Student: The target is the KEOPS complex Pcc1-like subunit.

Target sequence: MTKKSEVAHFELSFTHSDARALSASLVTECQFVCNDDSIIITEKADSIIDLRARWNSLMRGLIASEYALSATRGD

Starting nanobody sequence: QVQLVESGGGLVQAGGSLRLSCAASGLTLSFRDSAWFRRAPGKEREFVAAIERPGGTTYYADSVKGRFTISRDHAKNTVSLQMNSLRPEDTAVYYCAAVRPGLLTEEEIKTGVDYWGQGTRVTVSA

Predicted structure:
Amino acid sequence: MTKKSEVAHFELSFTHSDARALSASLVTECQFVCNDDSIIITEKADSIIDLRARWNSLMRGLIASEYALSATRGD
Amino acid sequence: QVQLVESGGGLVQAGGSLRLSCAASGLTLSFRDSAWFRRAPGKEREFVAAIERPGGTTYYADSVKGRFTISRDHAKNTVSLQMNSLRPEDTAVYYCAAVRPGLLTEEEIKTGVDYWGQGTRVTVSA
């Protein structure tokens, strides 16, 4: 039996009124599913430290996208 | 409009419990770290608790460890603070904070707060 690497993972689910627009920012970044206003993101990394770094990077991108959409609407 | 609105404060006897809630609108708490701070009369705002993703790692001030529990509800876009075994010295205005992700120290969390709530008053009587 071949050794399996230790993998840290998470799953984040959330709802958002701009889910489809936000999901466009995820296409090249992570695995996700978008149904109506619901998004489920899954991520894996070789360690919890790496997972945290991937999470932080992904979240900063989502924050920027959310801000851009809000600014476009005058929110 | 970006808003953080705390609720659940009030008057409680020592030894009692309260659950504070913070609802966000105009921003997604799931993308951020979240924290609670408090300010007692005549004092500076002090760190109480924080929760981060991934893994939901929690951090607590020494004065509240074992008594307070921070949690998040991603579906409701809320963060909560369960406060048990309350003491008169817990009397303060409690503030919800939305924090940039990836900040790990109390100082980094305090300086990395993007949005503050208006606060909810907790009074613990002897």

Tutor: Every structure and every shift in binding here is a computational prediction, unconfirmed by measurement.

Student: Numbering each chain sequentially, what does R32T + G102P do in the binder?

Tutor: Predicted affinity is lower. CDR1 loses a positive charge and CDR3 trades flexible glycine for rigid proline. Neither the start nor this variant can be placed reliably on the target, so contacts cannot explain the drop. The start remains the working design.

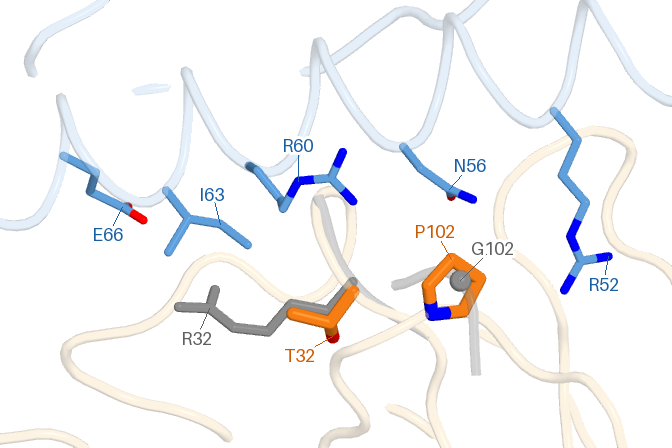
R32T + G102P near target Asn56, Arg60 and Ile63, with old side chains gray, new ones orange and target residues blue. The close-ups each come from a single predicted structure, whose polar contacts are dashed; a bond that most other predictions lack is treated as absent in the text.

Student: What about R53F, in CDR2?

Tutor: Predicted affinity is about the same. An aromatic ring in place of charged arginine leaves the binding mode unresolved, and the change is not kept.

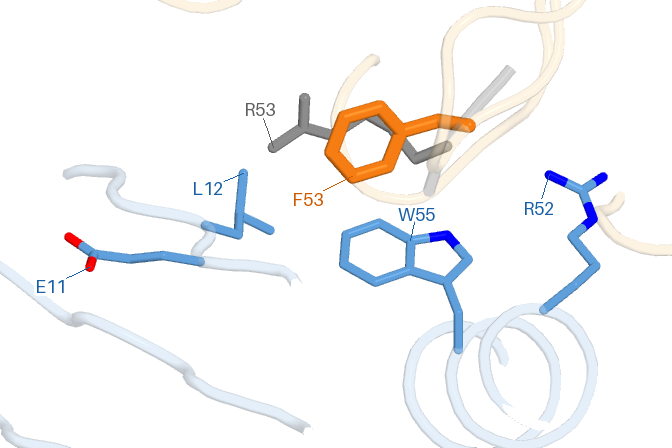
R53F with target Glu11, Leu12, Arg52 and Trp55.

Student: And F31E, in CDR1?

Tutor: It underperforms the working design in silico. An acid replaces a hydrophobic ring, but there is no dependable pose to show what that ring touches.

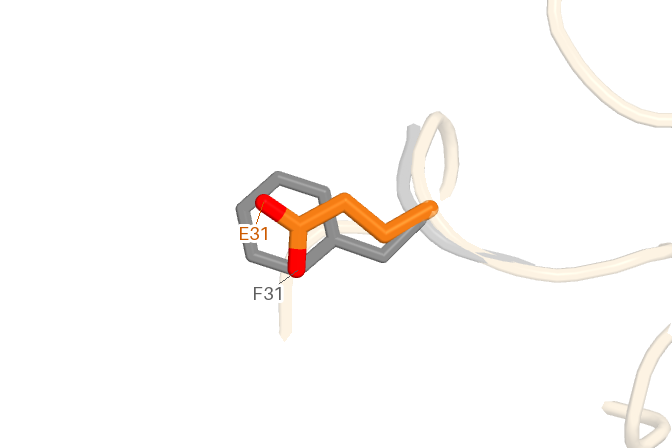
F31E in superposition, with no target residue close enough to draw.

Student: How does F31Y + P54M fare?

Tutor: It roughly ties in silico and is set aside. CDR1 gains a hydroxyl and CDR2 swaps proline for flexible methionine, while the placement stays uncertain.

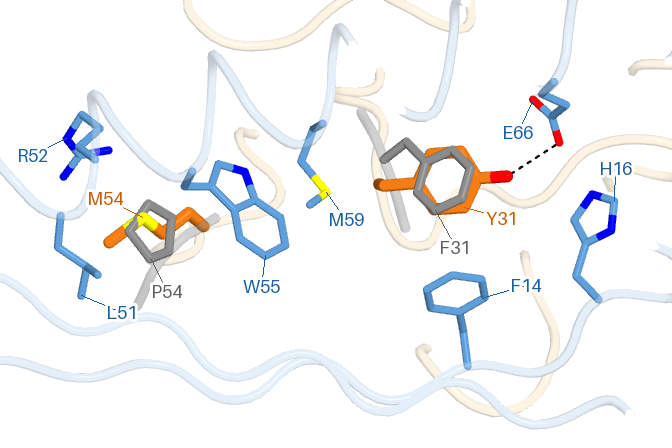
F31Y + P54M with target Phe14, Leu51, Trp55 and Met59.

Student: What happens with F31Y + R32K?

Tutor: Predicted affinity is lower. Both changes are conservative, preserving a ring and a positive charge, and with no trustworthy contacts the cause is unclear.

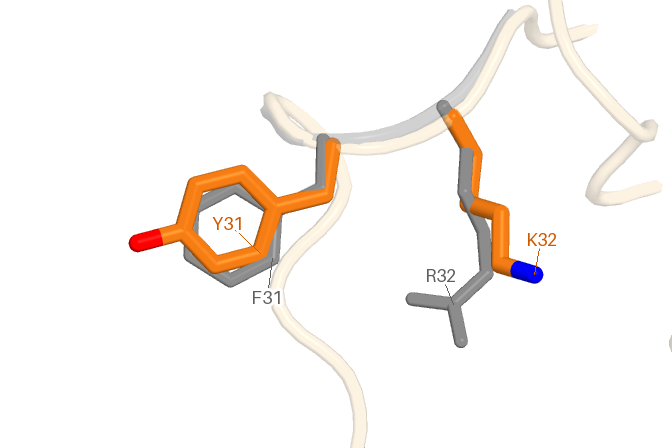
F31Y + R32K in superposition, with no target residue within drawing range.

Student: And F31L + R32N?

Tutor: This variant underperforms in silico. Both CDR1 side chains shrink, one losing its ring and the other its charge. The binder still has no settled position to interpret.

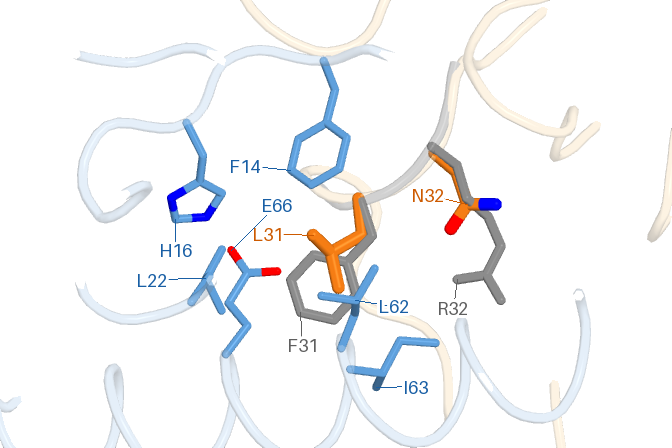
F31L + R32N in superposition, near target Phe14, Leu62, Ile63 and Glu66.

Student: What does S30Y do?

Tutor: It leaves predicted affinity essentially unchanged. A much larger side chain at this CDR1 position brings no clearer binding mode.

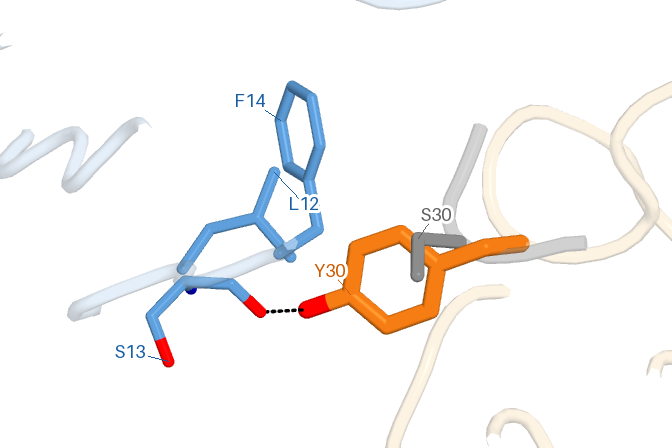
S30Y with target Leu12, Ser13 and Phe14.

Student: And S30T + F31Y?

Tutor: Predicted affinity is lower, so the start is still the working design. The pair adds only a methyl and a hydroxyl, and the poses are too uncertain to say why that hurts.

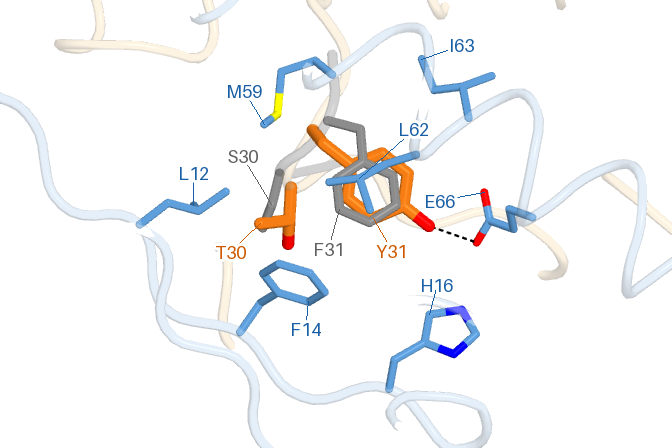
S30T + F31Y with target Leu12, Phe14, Met59 and Leu62.

Student: How about R32W?

Tutor: It outperforms the start in silico and becomes the working design. With Arg32 the binder had no reliable placement; now it has one, with Trp32 resting against Ile63 on a target helix. A broad indole plausibly covers this nonpolar side chain better than a charged or small polar group can.

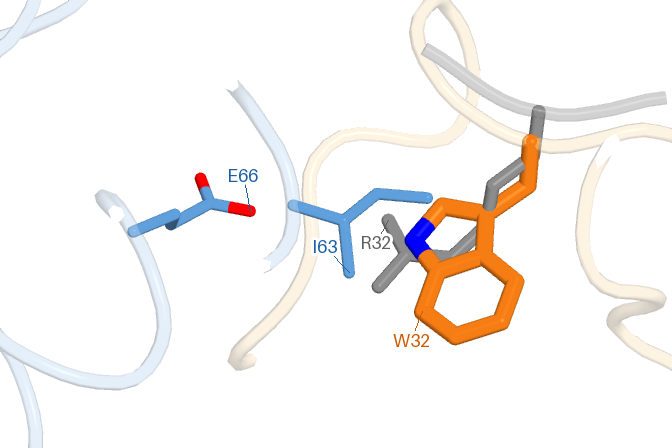
R32W with target Ile63 and Glu66.

Student: With Trp32 in place, what does F31L do?

Tutor: Predicted affinity is far lower. In the working design, Phe31 nestles between the target's strand residue Phe14 and its helical Met59, Leu62 and Ile63. With leucine, the pose is no longer dependable. Leucine is hydrophobic too, so the ring's size or flatness probably matters.

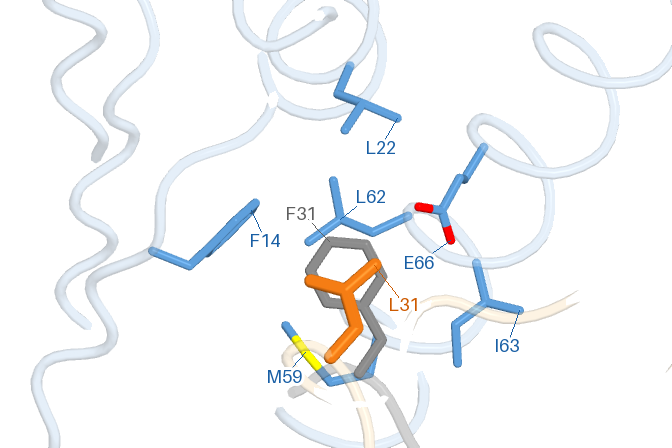
F31L with target Phe14, Met59, Leu62 and Ile63.

Student: And F31I?

Tutor: It underperforms by a wide margin in silico. The defined packing of binder Phe31 again gives way to an uncertain placement. Isoleucine is smaller and branches near the backbone, so it may be unable to fill the same space between strand and helix.

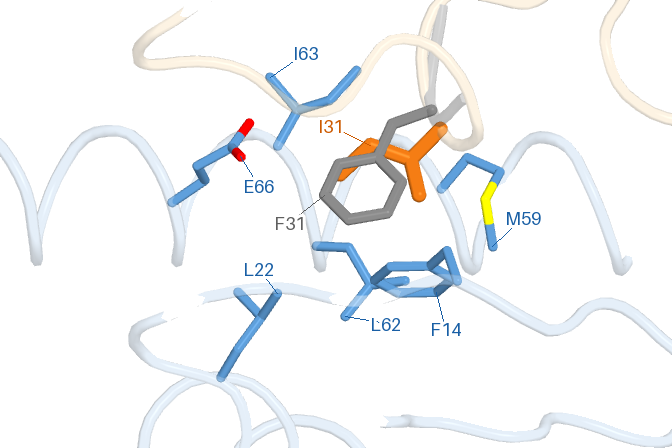
F31I with target Phe14, Leu22, Met59 and Leu62.

Student: What about R100Q, in CDR3?

Tutor: Predicted affinity hardly moves, and Arg100 stays. That arginine has no consistent partner on the target, while glutamine only grazes target Arg60 and Ile63. Neither side chain seems to contribute much.

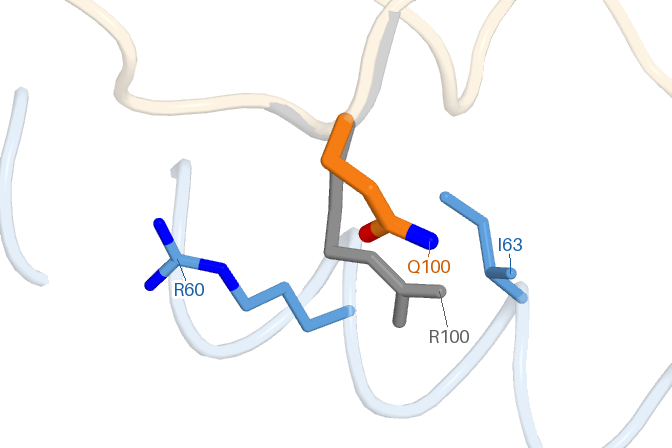
R100Q with target Arg60 and Ile63.

Student: And S30A?

Tutor: It is level with the working design in silico and is not adopted. Serine and alanine both just brush target Leu12 and Met59, which suggests a peripheral position whose hydroxyl is dispensable.

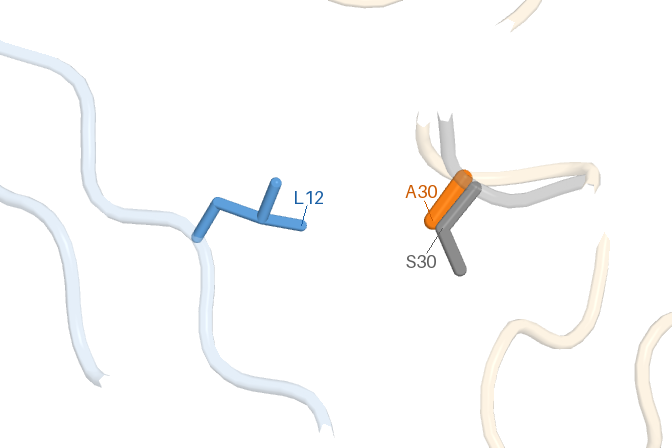
S30A with target Leu12.

Student: What does F31Y do by itself?

Tutor: Predicted affinity is much lower. Binder Phe31 sits among nonpolar side chains, whereas the tyrosine variant cannot be placed with confidence. The added hydroxyl may crowd the site or be buried without a good hydrogen-bond partner. The earlier variants carrying tyrosine had no defined pose to lose, which may be why they suffered less.

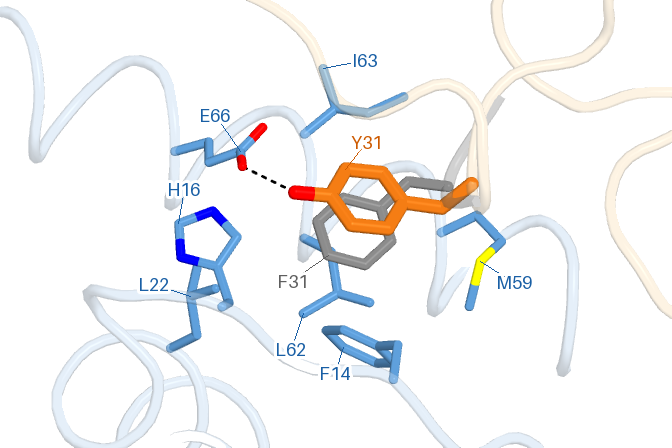
F31Y with target Phe14, His16, Leu22 and Leu62.

Student: And F31E, now alongside Trp32?

Tutor: It underperforms heavily in silico. The ring that met target Phe14, Met59, Leu62 and Ile63 is gone, and so is the reliable pose. Burying a carboxylate there would likely cost its hydration while offering little in return.

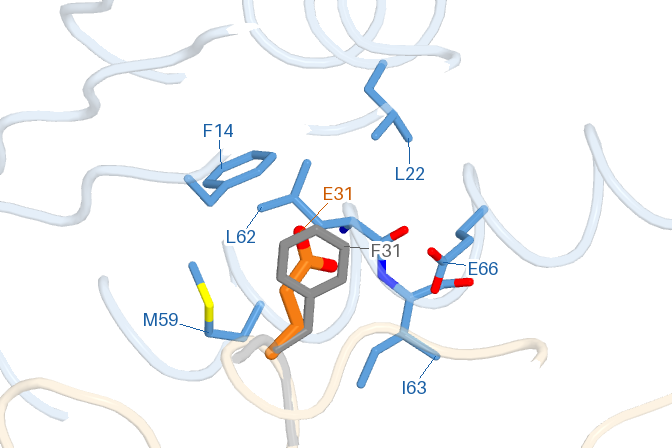
F31E laid onto the working design's pose, with target Phe14, Met59, Leu62 and Ile63.

Student: How does G55L, in CDR2, fare?

Tutor: Predicted affinity is higher, and the change joins R32W in the working design. Glycine has no side chain and makes no lasting contact, while leucine reaches Ile48 on the target helix. Pairing these aliphatic groups probably buries additional hydrophobic surface.

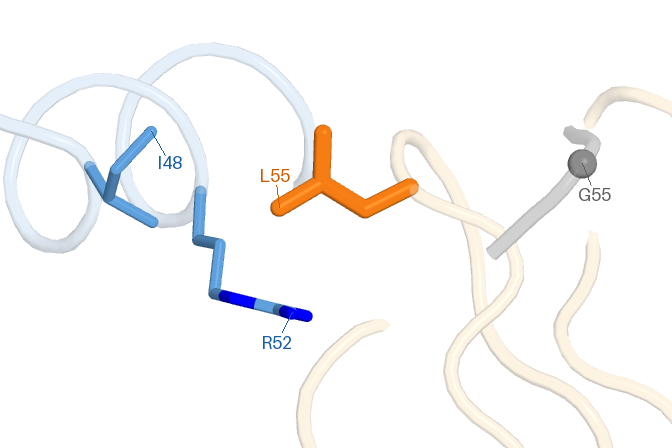
G55L in superposition, with target Ile48 and Arg52.

Student: What about T28R + F31I?

Tutor: Predicted affinity is far lower. In the working design, Thr28 hydrogen-bonds to target Glu66, including through the backbone, and Phe31 fills its hydrophobic site. The variant has no convincing pose. Arginine could in principle pair with glutamate, but F31I alone was already very damaging, so the effect of T28R cannot be separated.

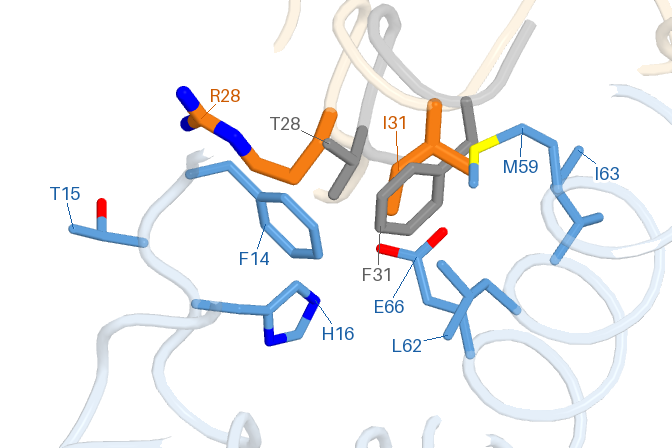
T28R + F31I with target Phe14, Met59, Ile63 and Glu66.

Student: And L27I + R53M?

Tutor: The pair outperforms the working design in silico, and both changes are carried forward. Binder position 27 skims target Glu66 before and after. Binder Met53 lies against target Trp55, as Arg53 did, and neighbouring Pro54 gains contact with target Leu51. An uncharged, flexible methionine may let CDR2 settle more closely, but neither change is tested alone, so the credit belongs to the pair.

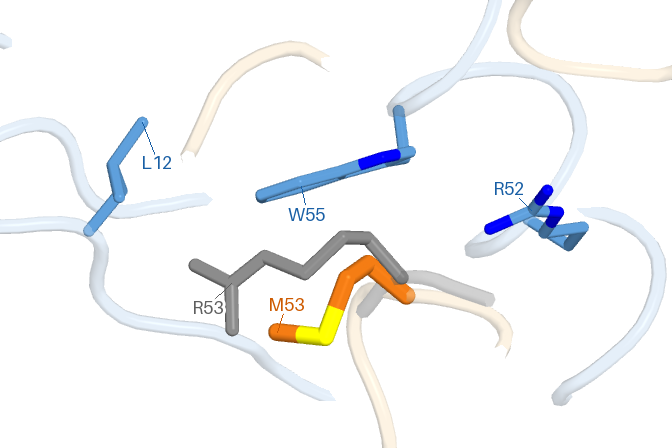
R53M with target Leu12, Arg52 and Trp55.

Student: What does D33S + L55Y do?

Tutor: It underperforms sharply in silico and is dropped. Binder position 33 has no regular target contact as either aspartate or serine. Binder Tyr55 keeps leucine's contact with target Ile48 and also reaches target Leu51 and Arg52, but binder Pro54 loses its hold on that Leu51. The larger ring may displace the loop, or Asp33 may support the binder's own structure; the pair leaves this open. A side chain that touches more of the target does not guarantee a better design.

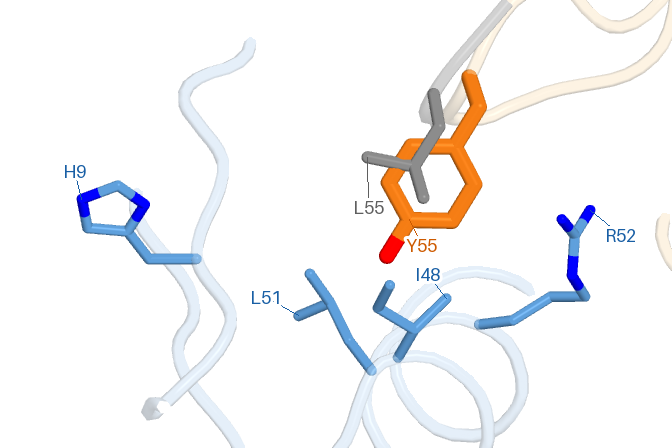
L55Y with target His9, Ile48, Leu51 and Arg52.

Student: Which design is best overall?

Tutor: It is L27I + R32W + R53M + G55L. Its predicted affinity is far higher than the start's, though confidence in the modelled interface is only moderate.

Final sequence: QVQLVESGGGLVQAGGSLRLSCAASGITLSFWDSAWFRRAPGKEREFVAAIEMPLGTTYYADSVKGRFTISRDHAKNTVSLQMNSLRPEDTAVYYCAAVRPGLLTEEEIKTGVDYWGQGTRVTVSA

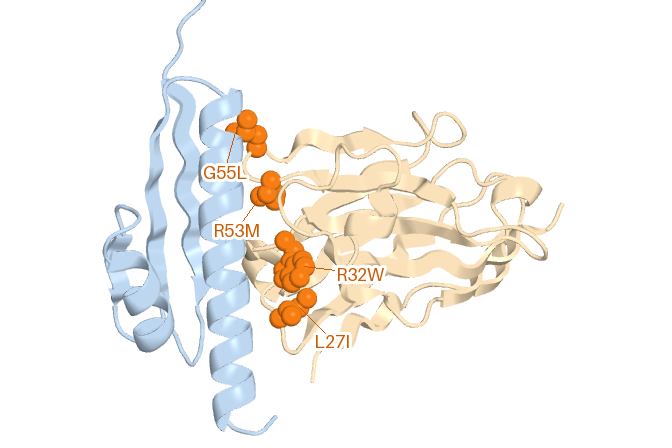
The whole final complex, with the target pale blue, the binder pale orange and side chains that differ from the start as orange spheres.

Student: So what does this target want from a binder?

Tutor: The predictions favor hydrophobic coverage of its helix and adjoining strand. In CDR1, that means phenylalanine at 31, which in the final model meets target Leu12, Phe14, Met59, Leu62, Ile63 and Glu66, and tryptophan at 32 over target Ile63.

In CDR2, they favor leucine at 55 against target Ile48. Binder Met53, favored together with Ile27, lies on target Trp55, while binder Pro54 fits against target Phe10, Leu51, Arg52 and Trp55.

Polar contacts complete the modelled interface, though no variant isolates their worth. Binder Thr28 hydrogen-bonds to target Glu66, and binder Glu52 forms a salt bridge with target Arg52. In CDR3, Pro101 lies along the helix with a backbone hydrogen bond to target Arg60, and binder Gly102 makes one to target Asn56.

The predictions are indifferent to the single changes tried at binder positions 30 and 100. They argue against D33S + L55Y and, most consistently, against replacing Phe31 with an aliphatic residue, an acid or even tyrosine.